Scientist: The target is a DUF1488 domain-containing protein from Pseudoalteromonas: MKQLEILDEEHMSWLLFRCGDEHFISVIAGTVGVFTLEVKLSNAEASLYAKNGKKYIDELAGSIRYNPKHFESRCIKEFRLAYDVQSALIEWRV

The starting design is a 90-residue minibinder: SVFKELLQFLNNAEIIAHFSPSKEDALKWLKILQKGQEILKKAKEEGNVEKFFEEFEKLLEEEEKKNPELFDEEYEKFREVFEELKKKYA

Modelled complex:
Amino acid sequence: MKQLEILDEEHMSWLLFRCGDEHFISVIAGTVGVFTLEVKLSNAEASLYAKNGKKYIDELAGSIRYNPKHFESRCIKEFRLAYDVQSALIEWRV
Amino acid sequence: SVFKELLQFLNNAEIIAHFSPSKEDALKWLKILQKGQEILKKAKEEGNVEKFFEEFEKLLEEEEKKNPELFDEEYEKFREVFEELKKKYA
């Protein structure tokens, strides 16, 4: 499993991860049953985060929730099999 | 599959626990859920879903004895989902 770093978060909305040069957002979704959607950021989106911070990620998370099919090509199936989310969560709260 | 659904159950619980208002409680829950992931991995390797329910329930009961304050109203919601899954698959 690859190591992740949490860069930022918004309470019960999303987590922003980094692995090397790549950025991933985990968007919390669902009304009855909570689940997550993991999407790899494009280079342009990563640059917008660097410039605008959390405000841009809030906007991106909303777009993903609104039309997840639009982001399907960049969705990472079984993200937690490839990336160590659990260690990142523990380290972030410490 | 049943093991995929159980994995998602534990993964969702980790996200919810991460956002606990207490940093100490969040870390305690993440460690409990990490042990739950290990139990699930073993149960999947053995093809024995009942082992997951039995061992994870035992873990939760042992942890409640150690720190009953950790097992609050959020735990009750989590436990309801656990019992529904157990009813469905065990």

How does it sit?

Colleague: Its first helix sets I15, H18 and F19 against a patch including target L15, I28, L89 and W92. Its second helix lies along the target helix bearing Q86, I90 and R93. All structures and outcomes here are computed, not measured.

Scientist: Binder E14 pairs with target R80 and hydrogen-bonds to Q86, I15 touches target I28 and R80, and loop residue S20 bonds through its backbone to target R93. Predict what E14D+I15P+S20N does to engagement.

Colleague: Probably weaker engagement, with no reliable pose. Proline may disrupt the first helix. The start remains the working design.

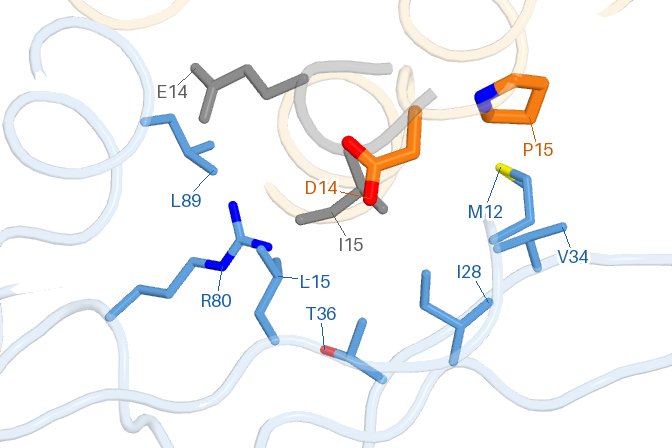
E14D+I15P overlaid on the earlier pose near target I28 and R80, with old side chains gray, new ones orange and target residues blue. Throughout, dashed lines are the polar contacts of just the one model drawn; the description keeps to bonds found in a majority of the models.

Scientist: Binder F19 nestles among target E10, H11, M12, L15 and I28, while L33 grazes target Q86. Does binding get worse or better with E14T+F19T+L33T?

Colleague: Worse, most likely. No convincing placement emerges, perhaps because threonine cannot fill the ring's space.

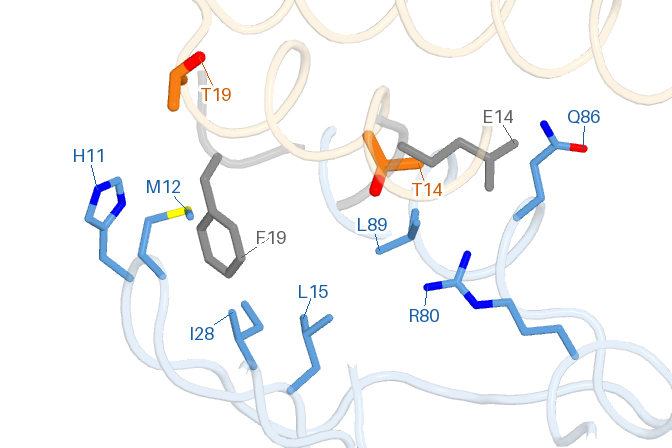
F19T+E14T overlaid on the earlier pose near target M12, L15 and R80.

Scientist: Binder H18 hydrogen-bonds to target E9 and lies against L15, L89, W92 and R93; Q34 touches target Q86. If H18E+S20A+Q34L were the only difference, would binding stay the same?

Colleague: No, it is predicted to decrease, and the pose is uncertain. Glutamate may suit neither the hydrophobic surroundings nor acidic target E9.

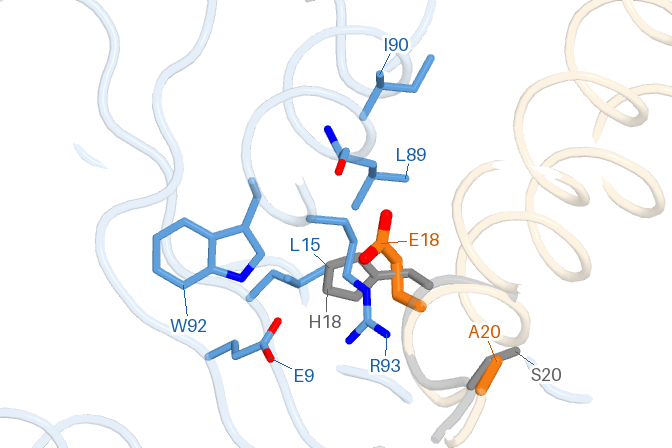
H18E+S20A overlaid on the earlier pose near target E9, W92 and R93.

Scientist: Binder K4 only brushes target E78. Does K4R+E14H+F19Y strengthen or weaken the complex?

Colleague: It weakens the modelled complex, leaving no dependable pose. Tyrosine's hydroxyl may fit poorly where phenylalanine sat, though the edits cannot be separated.

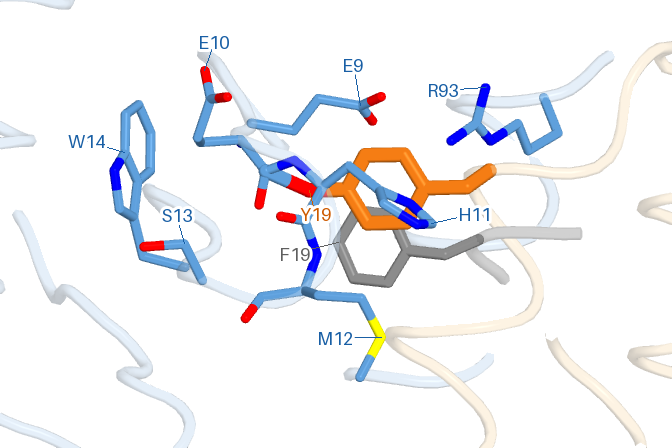
F19Y beside target E10, H11 and M12.

Scientist: Binder Q8 skims target F35, and K23 rests against target R93. Is binding lower or higher after Q8N+H18S+K23E?

Colleague: Lower, by prediction. The placement is unclear, but serine probably leaves much of histidine's space empty.

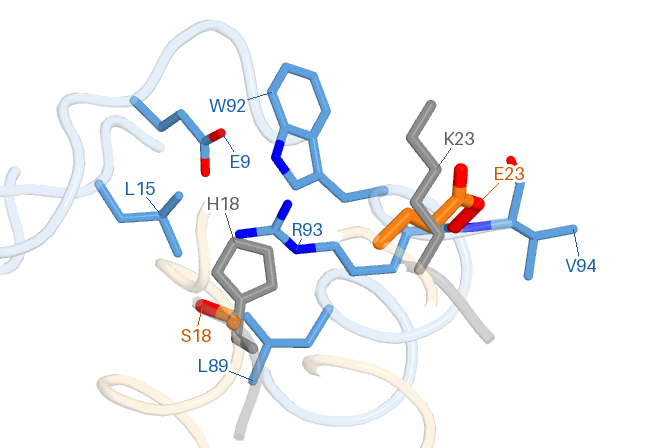
H18S+K23E beside target L89, W92 and R93.

Scientist: On the second helix, L27 touches target I90, R93 and V94, L30 meets target L89 and I90, and Q37 grazes target Q86. What should L27G+L30I+Q37E do to engagement?

Colleague: Probably weaken it. There is no trustworthy pose; glycine plausibly removes packing and loosens the helix.

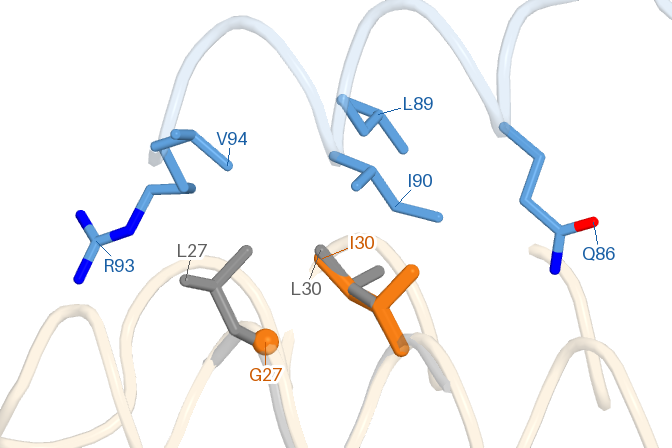
L30I+L27G overlaid on the earlier pose near target L89, I90 and V94.

Scientist: Binder N11 leans on target R80. Is binding worse or better with N11H+F19R+K23R?

Colleague: Most likely worse, without a settled pose. Arginine at 19 would bring charge to the greasy surface of target M12, L15 and I28, which may be costly.

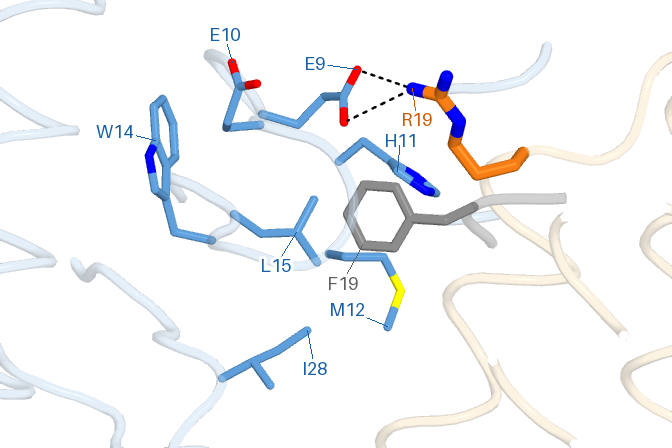
F19R beside target M12, L15 and I28.

Scientist: Binder I15 still sits against target I28 and R80. With only K4Q+N11H+I15K changed, would binding hold steady?

Colleague: No, it is expected to fall. The arrangement is uncertain, but lysine at 15 could be partly buried and repelled by target R80.

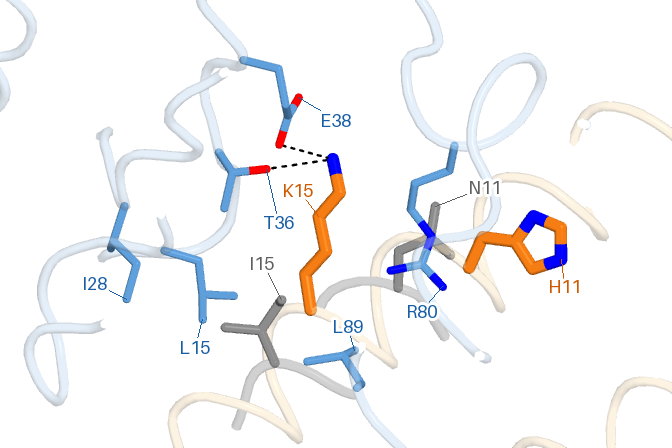
I15K+N11H beside target I28, E38 and R80.

Scientist: Binder A26 scarcely reaches target R93, which neighbouring L27 touches. Does I15V+A26H+L27G strengthen or weaken the complex?

Colleague: The prediction is a weaker complex with no clear pose. Trimming two hydrophobic side chains probably costs packing. The working design is still the start.

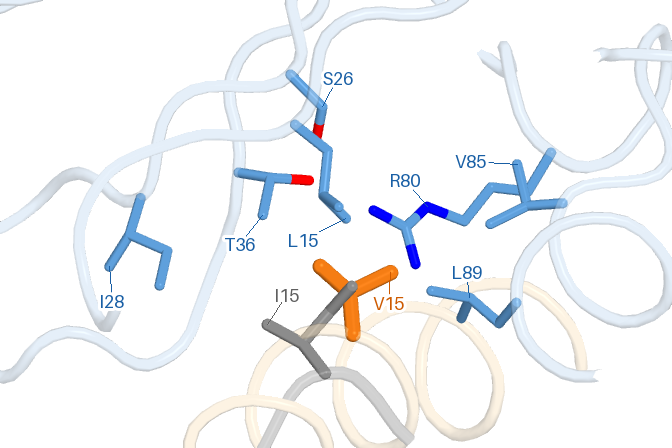
I15V beside target L15, I28 and R80.

Scientist: Return to N11 by target R80, H18 by target E9 and W92, and Q37 near target Q86. Is binding lower or higher after N11L+H18F+Q37T?

Colleague: Predicted binding is higher, and this mutant becomes the working design. F18 loses the hydrogen bond to target E9 but keeps its neighbours and adds target I6. L11 touches target E38, F79, R80 and V85, and T37 hydrogen-bonds to target R80. Binder K4 and L7 also settle against target E78 and L81. Broader nonpolar packing may outweigh the lost hydrogen bonds, though no single edit can take credit.

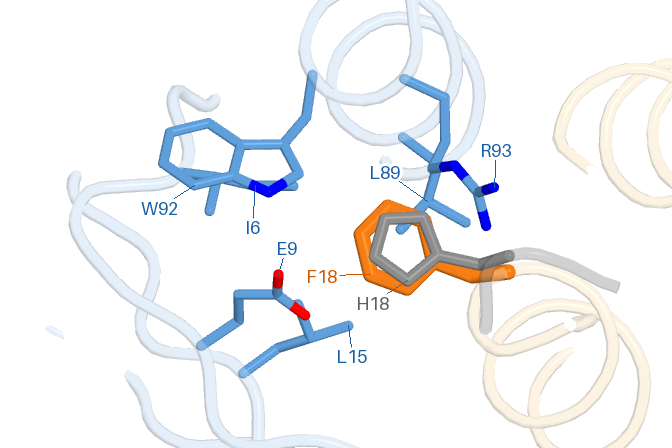
H18F among target I6, L15, L89 and W92.

Scientist: Binder E14 retains its salt bridge to target R80, while Q34 touches target Q86 and K31 hardly does. Predict engagement after E14S+K31L+Q34K.

Colleague: Probably much stronger, so these edits carry forward too. The pose shifts: S14 hydrogen-bonds to target Q86, L31 covers target I90, and K34 lies across target Q86 and I90 while bonding to S87. Binder N12 now bonds to target R80, while binder Q8 loses its hydrogen bonds. A closer fit along the target helix may explain the gain, and the salt bridge appears dispensable in this combination.

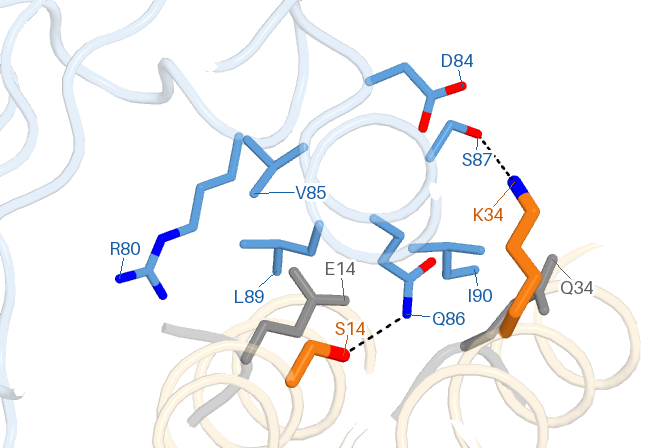
Q34K+E14S beside target Q86, S87 and I90.

Scientist: Now F18 reaches target I6 and E9, L31 covers target I90, and T37 bonds to target Q86. Does F18L+L31K+T37E make binding worse or better?

Colleague: Far worse, most likely. L18 loses target I6 and E9, and K31 makes no lasting contact. E37 gains a salt bridge to target R80, apparently too little to offset the lost packing.

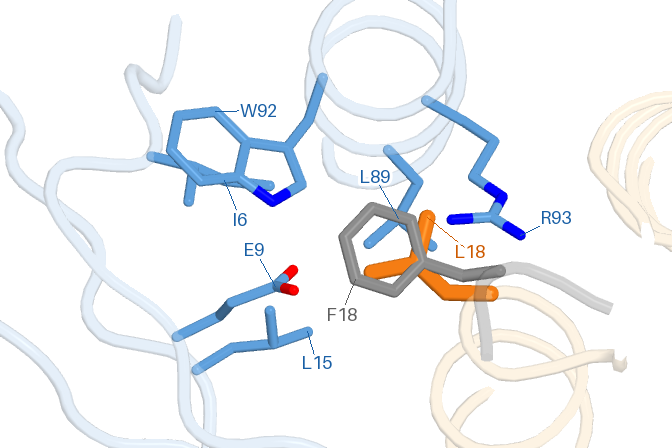
F18L among target I6, L15 and W92.

Scientist: Binder N12 bonds to target R80, I16 touches target V34, and F18 fills the site by target W92. Would binding be unchanged with just N12E+I16W+F18Q?

Colleague: No, it is predicted to drop sharply. E12 loses the bond, although W16 adds target M12. Q18 hydrogen-bonds to target E9 and R93 but gives up I6 and W92, suggesting that polar bonds replace the ring poorly.

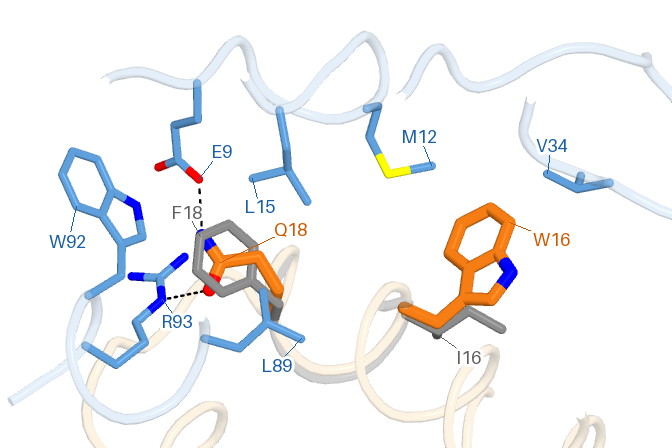
F18Q+I16W beside target E9, M12, V34 and R93.

Scientist: Binder A26 grazes target R93, L27 touches target V94, and L30 meets target L89, I90 and R93. Does A26Y+L27Y+L30Y strengthen or weaken the complex?

Colleague: It greatly weakens the modelled complex. All three tyrosines touch target I90, and Y26 takes over target L89 and R93. But the pose shifts, and binder K4, L11 and N12 lose contacts with target L81, Q86 and R80, respectively. The added bulk may push the first helix out of place.

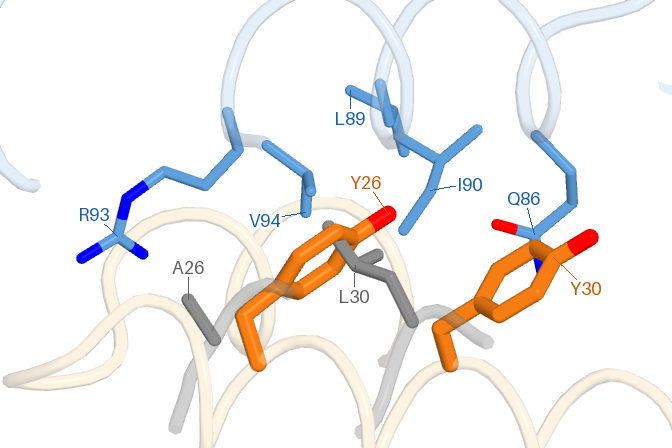
L30Y+A26Y beside target Q86, L89, I90 and R93.

Scientist: F19 contacts target H11, M12, L15 and I28, while binder L30 and K34 both meet target I90. Is binding lower or higher after F19Y+L30A+K34A?

Colleague: Much lower, as computed, with no credible pose. The alanines probably strip packing from the second helix, and tyrosine may again fit poorly.

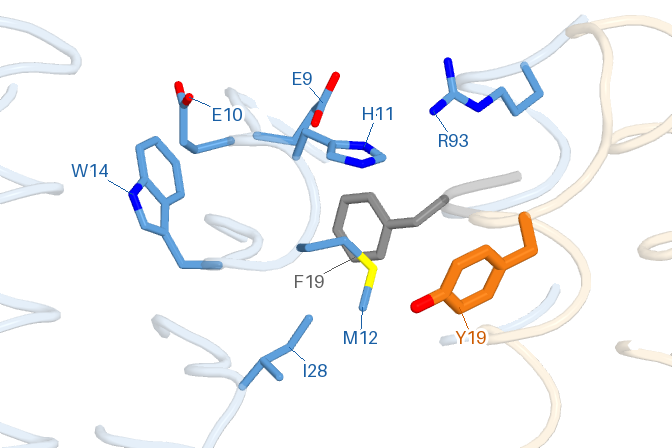
F19Y overlaid on the earlier pose near target H11, M12 and I28.

Scientist: Binder K4 pairs with target E78 and touches L81, L11 meets target R80 and Q86, and F19 sits as before. What follows for engagement from K4L+L11Q+F19L?

Colleague: Probably far weaker engagement. L4 loses the salt bridge, and L19 keeps only target M12 and I28. Q11 still touches target R80 and bonds to the backbone of Q86, but binder I16 and F18 lose target V34 and I6. Both ends of the first helix seem to loosen.

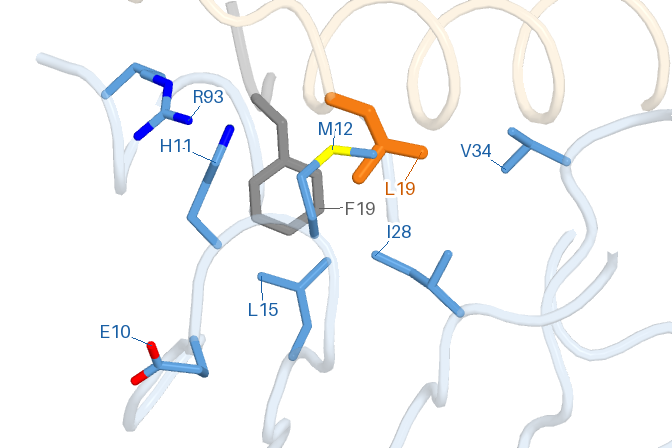
F19L beside target H11, M12, L15 and I28.

Scientist: Which design is best overall?

Colleague: The one carrying N11L+E14S+H18F+K31L+Q34K+Q37T, predicted to bind far better than the start, with a confidently modelled interface: SVFKELLQFLLNASIIAFFSPSKEDALKWLLILKKGTEILKKAKEEGNVEKFFEEFEKLLEEEEKKNPELFDEEYEKFREVFEELKKKYA

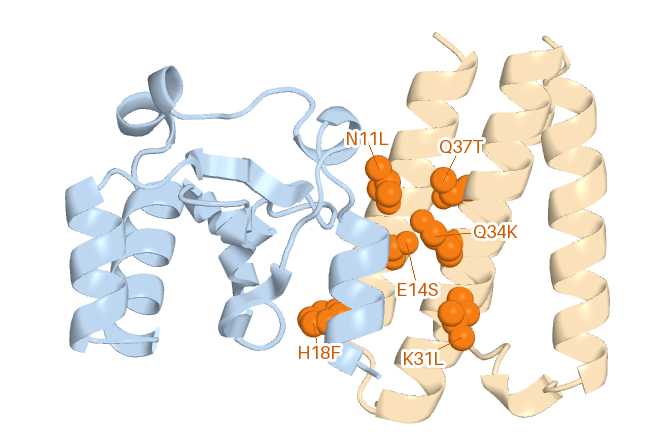
The final complex, with the target pale blue, the binder pale orange and side chains changed from the start as orange spheres.

Scientist: What does this target want from a binder?

Colleague: The predictions favor phenylalanines at binder 18 and 19, covering target I6, M12, L15, I28, L89 and W92. They favor leucine at 11 against target R80 and Q86, and leucines at 27, 30 and 31 along the target helix around I90. Polar partners complete the fit: binder K4 for target E78, N12 for R80, small hydroxyl-bearing S14 and T37 for Q86, and K34 for S87.

They disfavor smaller or more polar replacements for either phenylalanine, proline or lysine in place of binder I15, and either stripping the second helix or crowding it with tyrosines. Every mutant combines edits, so each preference is an inference.